# A minibinder on the helical face of a Tprkb-like protein

The surface covered by this 75-residue minibinder was largely helical, with aromatic and aliphatic side chains lying among charged ones. It belonged to the EKC/KEOPS complex subunit Tprkb-like protein of Psyllidae. Nothing was measured: every structure and outcome here was computed.

Target sequence: MIDNIHQTPLENKSHIAYQVLLTNVKNTKQLRELIFANQLNCCLIKPKLIVDPWIVSVAANRALESELANTMITKSIYTETLYNLSSSKNISESLKQFSVQDDESDVLAMVITCDVTGEEMGNVIKQIEGNIVPIEKLKDIVDEKLVCKLHGINEKELKVSDLSNSVLAHMSYKEFK

Starting binder: METSREIVLDAAAEGRVLNLVTLPDDKGEEKTLVMVEEGDKPLVFVFLKDSDEALGIYQFVRSSDGASAITIKVN

Computed backbone of the complex, before any changes:
Amino acid sequence: MIDNIHQTPLENKSHIAYQVLLTNVKNTKQLRELIFANQLNCCLIKPKLIVDPWIVSVAANRALESELANTMITKSIYTETLYNLSSSKNISESLKQFSVQDDESDVLAMVITCDVTGEEMGNVIKQIEGNIVPIEKLKDIVDEKLVCKLHGINEKELKVSDLSNSVLAHMSYKEFK
Amino acid sequence: METSREIVLDAAAEGRVLNLVTLPDDKGEEKTLVMVEEGDKPLVFVFLKDSDEALGIYQFVRSSDGASAITIKVN
Repeated sequence: MIDNIHQTPLENKSHIAYQVLLTNVKNTKQLRELIFANQLNCCLIKPKLIVDPWIVSVAANRALESELANTMITKSIYTETLYNLSSSKNISESLKQFSVQDDESDVLAMVITCDVTGEEMGNVIKQIEGNIVPIEKLKDIVDEKLVCKLHGINEKELKVSDLSNSVLAHMSYKEFK
Repeated sequence: METSREIVLDAAAEGRVLNLVTLPDDKGEEKTLVMVEEGDKPLVFVFLKDSDEALGIYQFVRSSDGASAITIKVN
């Protein structure tokens, strides 16, 4: 359990982004219903779109900065994280693309919190009916072709860059479109 | 004072360019994204065509224990 929790201290030092990768999740529909009802506070991200958990940490940090500056454009820090993961300026499209859907069984769970003990993530995990796996298993789940398609990354770019750096560049470019 | 283009050209000469792509904006105006390695911290530059100054500079920091990200400025 603890061995499989990815932690990233965020820039303001008071918050941590926690990530846990789960497979064979049986209750994704119920989890989404709990989130929509504000009875579960987390982000459920499609692992097939995540090249590196650090990318999620970048998106989460930007969401926290926007919340603290009162400049968020979506309803919550978690929807803001999903928006920041996307290269699209369309909020609805970004949320639909990166958030797990009812019929999906691979889940990357993410929590942003001041809780340094990991108890808040632990309480979230208790509600997920699935198998916790090492975060390194993302490499076996990620669909790199789909990632390139969604971000508009072509083969010429990948000759001089790795995919993780390309995703970060395209995420950053969204502000200049 | 060294311009953003001079920084990129120096990085290219030293083999420190991590990413180079030209993308249109919503108005069809082309911008060039260049990611340059500076120690452990990649920098992303966005240029207008034929401009010597970046519209924005991003710095990403990854530590041995995890990752943090910072946005340093937009010009």

Each design was built on, and compared with, the best one so far, called the incumbent.

## The C-terminal helix and its surroundings

The first design combined L33Y and Y58K, and in simulations it was predicted to bind less favorably than the incumbent. Binder L33 had rested against target A169 and Y173, while Y58 lay along S172, E175 and F176 and made hydrogen bonds. Lysine offers no comparable ring surface, but the variant had no reliable pose to test that explanation.

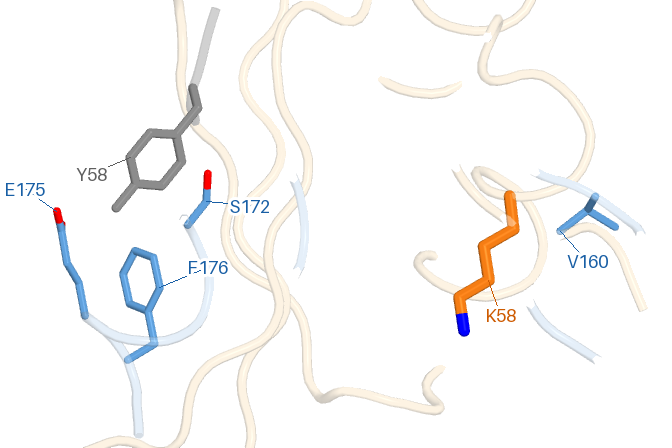
Y58K overlaid on the earlier pose near target S172, E175 and F176, with the old side chain gray, the new orange and target residues blue. These views use one predicted model apiece and draw its polar contacts as dashes; the text goes by what most predictions agree on, which may be fewer bonds.

For L23N with I70G, the calculation predicted poorer binding. Binder L23 had covered target H170 and Y173, and I70 had touched E11. Both edits removed nonpolar surface, a plausible cost, though the variant's placement was uncertain.

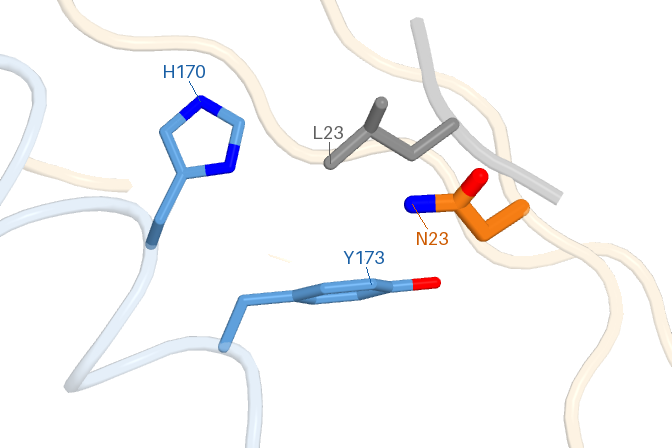
L23N beside target H170 and Y173.

With D25W and L33E included, the binder was predicted to fall far behind. Binder D25 had met target K177 and made a backbone hydrogen bond to Y173. No dependable pose emerged, but glutamate at 33 may have buried a charge against A169 and Y173.

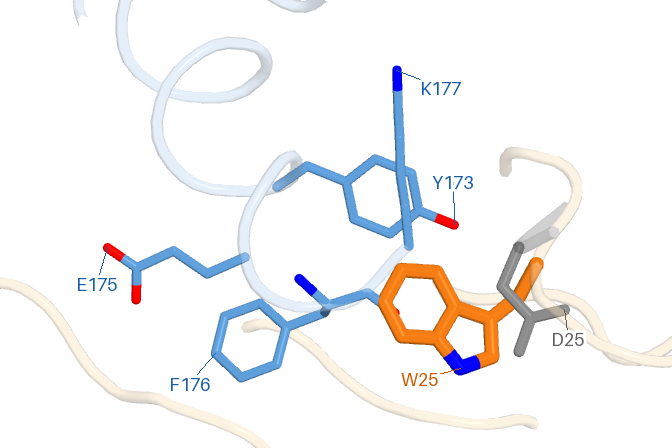
D25W overlaid on the earlier pose near target Y173, F176 and K177.

## The flanks at target E157 and W54

In the modelled complex, the V21Y and R62Y variant was predicted to bind less favorably. Binder V21 had touched target E157, and R62 had lain against W54 while forming a salt bridge with D52. Tyrosine cannot supply that charge, although the unresolved pose left the cause open.

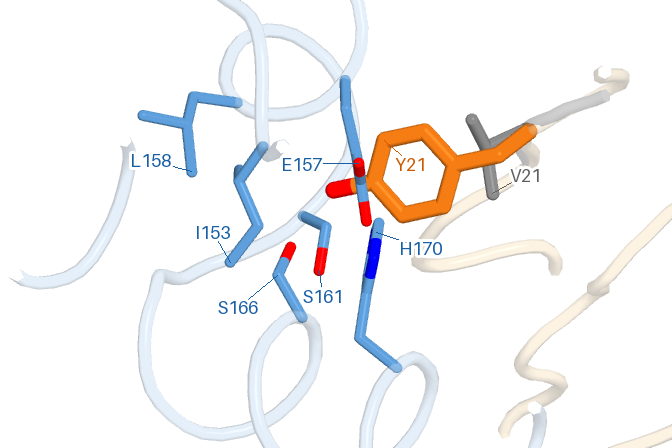
V21Y overlaid on the earlier pose near target E157, S161 and H170.

Modelling V21I with L55W suggested essentially unchanged binding. Binder I21 reached target H170 as well as E157, W55 met F176 as leucine had, and V46 picked up Y173. The added contact brought no evident advantage, and neither edit was kept.

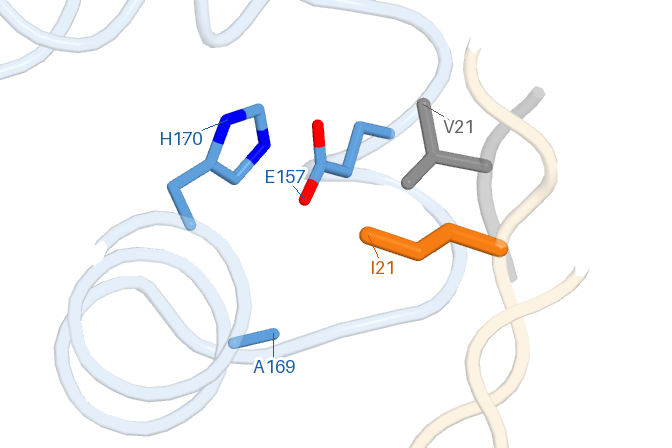
V21I beside target E157, A169 and H170.

Given V61N, A67P and A69V together, the binder was expected to outbind the incumbent, and all three were carried forward. Binder V69 added target W54 to alanine's neighbors, V58 and N61, though without the backbone hydrogen bond. Binder P67 still touched W54, position 61 still only grazed it, and F60 lost it. Valine may have filled this nonpolar patch better, but no edit was isolated.

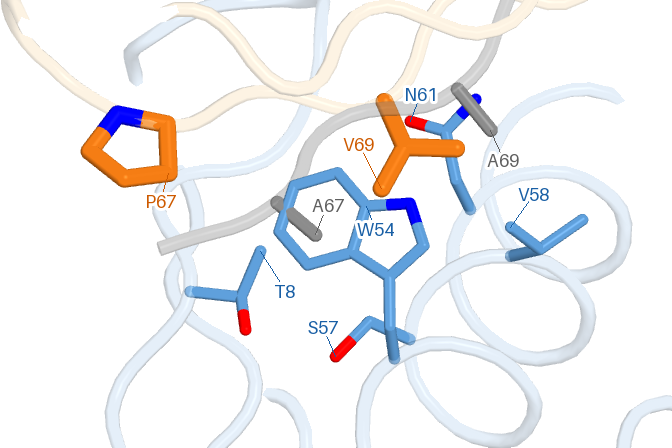
A69V and A67P near target W54, V58 and N61.

## Around target Y173 and F176

Simulations predicted that the L23F and I70V variant would bind far less favorably. Binder I70 now scarcely reached target E11, whereas L23 sat against H170 and Y173. A rigid ring may have fitted poorly there, though no trustworthy pose was obtained.

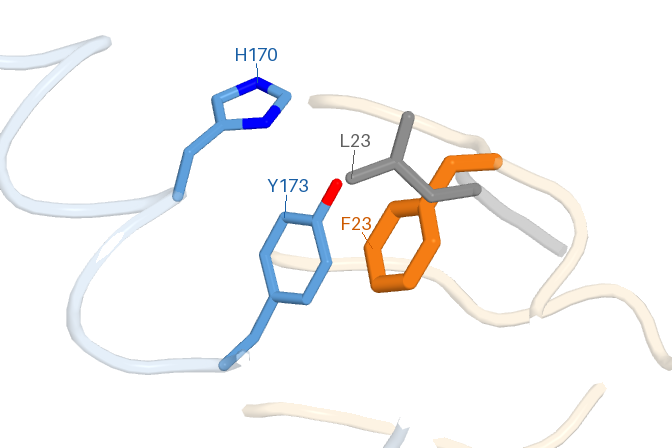
L23F beside target H170 and Y173.

The prediction for P24E with Y58G was much poorer binding, again without a settled pose. Binder P24 had made a backbone hydrogen bond to target Y173. Glycine at 58 removed both the ring against S172 and F176 and the hydrogen bond to E175, and either edit could have loosened its strand.

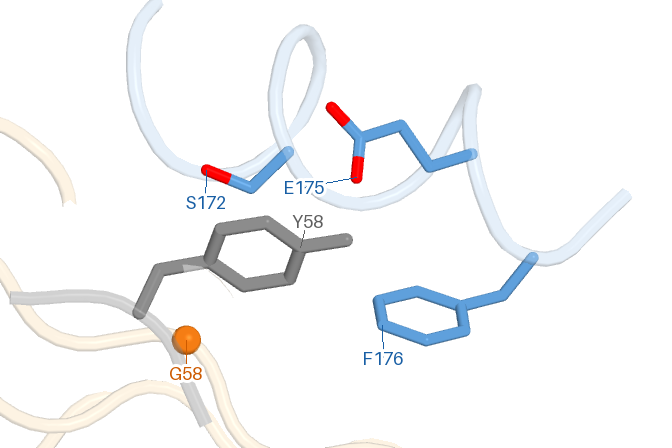
Y58G beside target S172, E175 and F176.

Carrying D26N and M35F, the binder was expected to underperform the incumbent. Its pose changed: binder N26 hydrogen-bonded to target H6 and D52, replacing aspartate's salt bridge with K89, and position 35 moved from N165 and A169 to Y173 and F176. Losing the charge or stiffening the side chain might have displaced it.

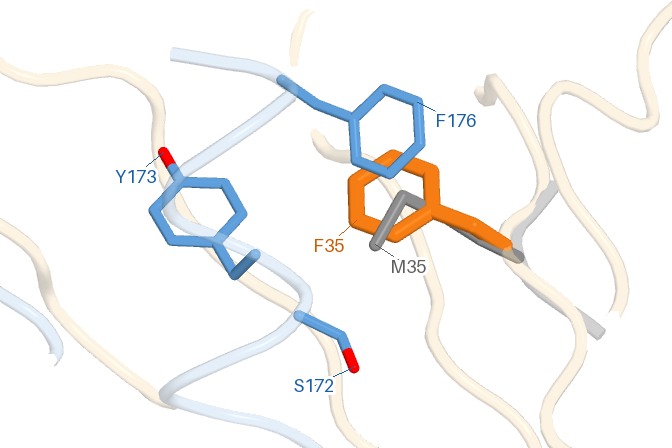
M35F near target S172, Y173 and F176, with the old binder overlaid on the new pose.

In simulations, the L33V and I72R variant was predicted to bind far more favorably, and it became the incumbent. Binder V33 kept target Y173 but released A169, while V46 gained Y173. Position 72 had no persistent contact before or after. Valine suits strands and may have let the sheet settle closer, but the contacts did not explain so large a gain.

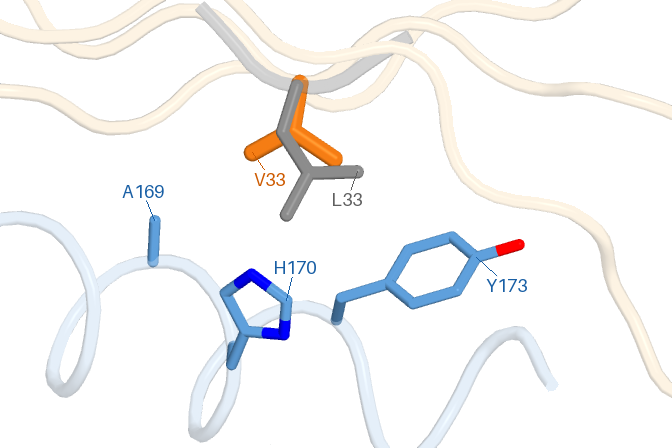
L33V beside target A169, H170 and Y173.

Modelling K31R with R72M suggested much poorer binding. Binder R31 kept lysine's contact with target Y173 and added a hydrogen bond to the F176 backbone. M72 now touched target R62, but binder K73 lost its salt bridge with E175. That loss, or the removal of charge at 72, may have outweighed the additions.

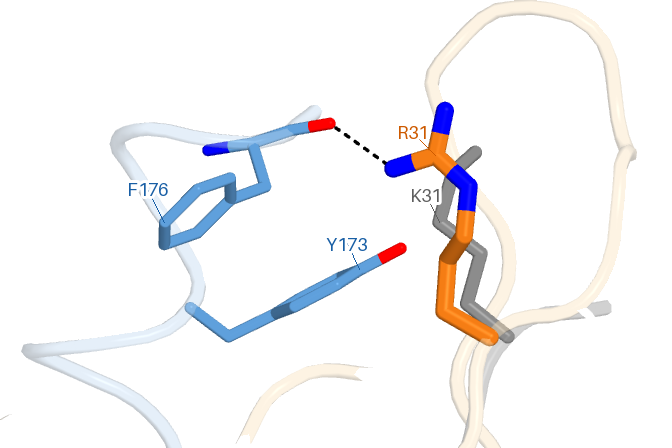
K31R beside target Y173 and F176.

## The rim of the binder's sheet

With Y58W and P67R present, the binder was predicted to trail the incumbent. Binder W58 reached target R62 but gave up F176 and the hydrogen bond to E175, suggesting that tyrosine fitted better. Binder P67 had touched target E11, whereas R67 only brushed Q7, T8 and P9, and binder V69 slipped off target N61.

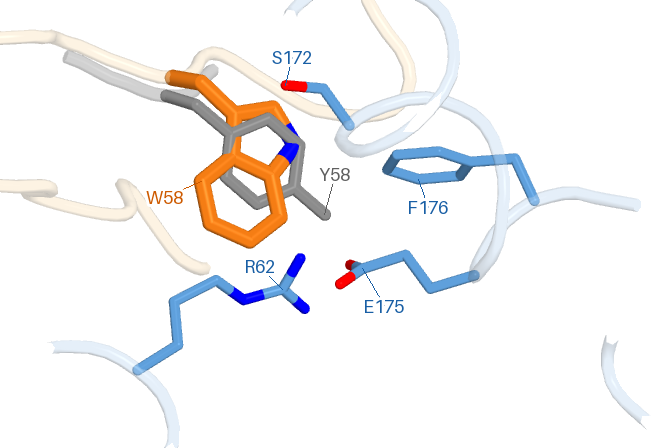
Y58W beside target R62, S172, E175 and F176.

The V21L and V69A variant was computed to bind less favorably than the incumbent. Binder L21 added target H170, as isoleucine had. V69 had nestled against target S57, V58 and N61, but alanine only skimmed E11 and N61. Although binder I70 gained V58, the smaller side chain probably left this patch underfilled.

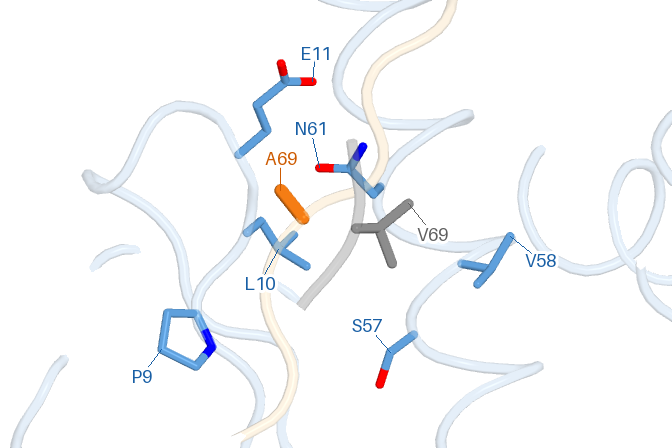
V69A near target E11, S57, V58 and N61.

For K31M with R62N, the calculation predicted much poorer binding. Binder M31 spread from target Y173 onto F176 and K177, while N62 lost arginine's hydrogen bond to N165 and hardly met W54. Despite gains at binder N19 and Y58, L23 and D25 lost their backbone hydrogen bonds to Y173, and V46 lost that ring. The strand edge may have been pulled out of alignment.

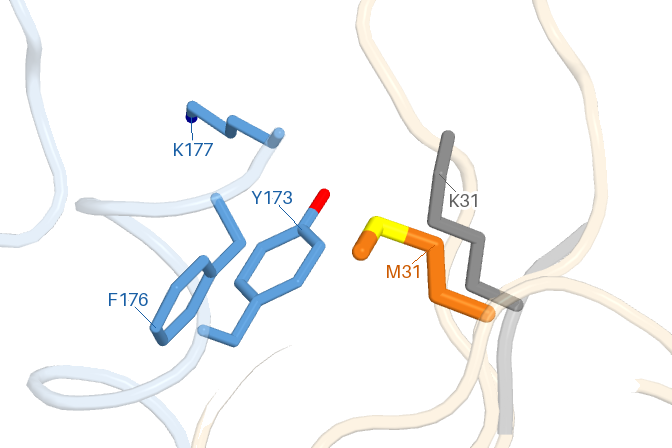
K31M beside target Y173, F176 and K177.

## The center of the sheet and its neighbors

With P42T and V46I included, the binder was expected to outbind the incumbent, and both were kept. Binder I46 touched target Y173 and F176 just as valine had, and position 42 stayed free of lasting contacts. The contacts thus gave no explanation, though isoleucine may have fitted more snugly, or threonine steadied the strand.

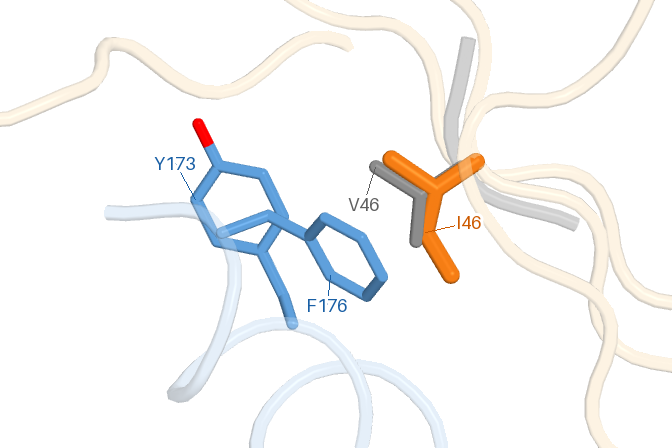
V46I beside target Y173 and F176.

In simulations, the V21K and L23F variant was predicted to bind far less favorably. Binder K21 formed a salt bridge with target E157 and touched H170, and P67 gained S57. However, F23 lost H170 and the backbone hydrogen bond to Y173, and I46 also lost Y173. The new ion pair apparently could not offset this disruption.

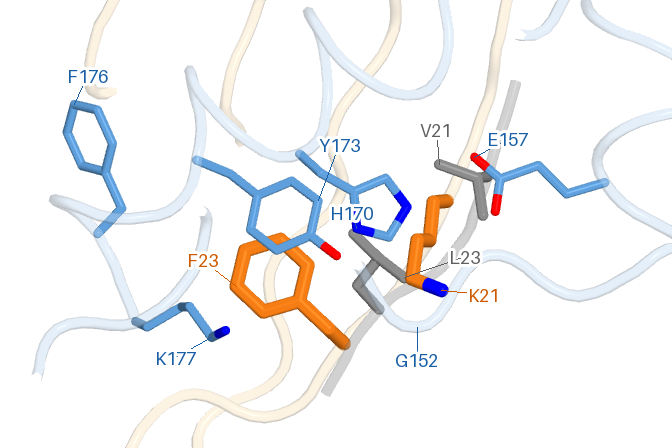
L23F and V21K near target E157, H170 and Y173.

Modelling M35F with R62E suggested much poorer binding, and gave no convincing pose. Binder M35 had fitted among target N165, L168 and A169, where a ring would be less adaptable. Binder R62 had paired with target D52, which glutamate would probably repel.

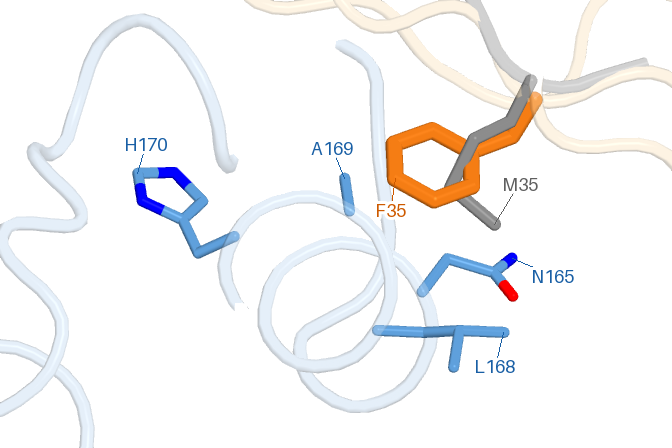
M35F overlaid on the earlier pose near target N165, L168 and A169.

## The complex as a whole

The best design carried L33V, P42T, V46I, V61N, A67P, A69V and I72R. It was predicted to bind far better than the start, with a confidently modelled interface.

Final binder: METSREIVLDAAAEGRVLNLVTLPDDKGEEKTVVMVEEGDKTLVFIFLKDSDEALGIYQFNRSSDGPSVITRKVN

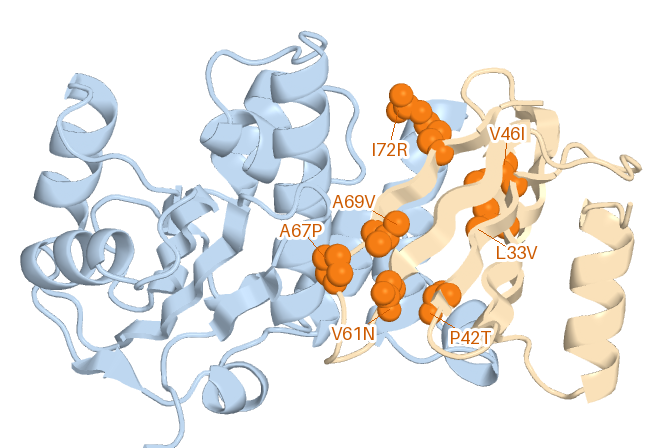
The final complex, with the target pale blue, the binder pale orange and side chains changed from the start as orange spheres.

## What the target wants

The predictions favored aliphatic side chains around target Y173 and F176, supplied by binder L23, V33, I46 and L55, with backbone hydrogen bonds from positions 23 to 25 to Y173. They favored flexible M35 against target L168 and A169, and Y58 with its ring on F176 and a hydrogen bond to E175. Binder F60 covered target W54, V58 and L168. Valine at 69 accompanied better results than alanine, though it was not among the final contacts.

At the edges, the favored binder kept D26 opposite target K89, R62 opposite D52, K31 by the F176 backbone, and N19 and a small branched residue at 21 by E157.

The predictions argued against rings at binder positions 23 and 35, a ring or acid at 33, and replacing Y58 or R62. Because edits always came in groups, these preferences remain inferences. Extra contacts were no guide by themselves, especially when the hold on target Y173 was loosened.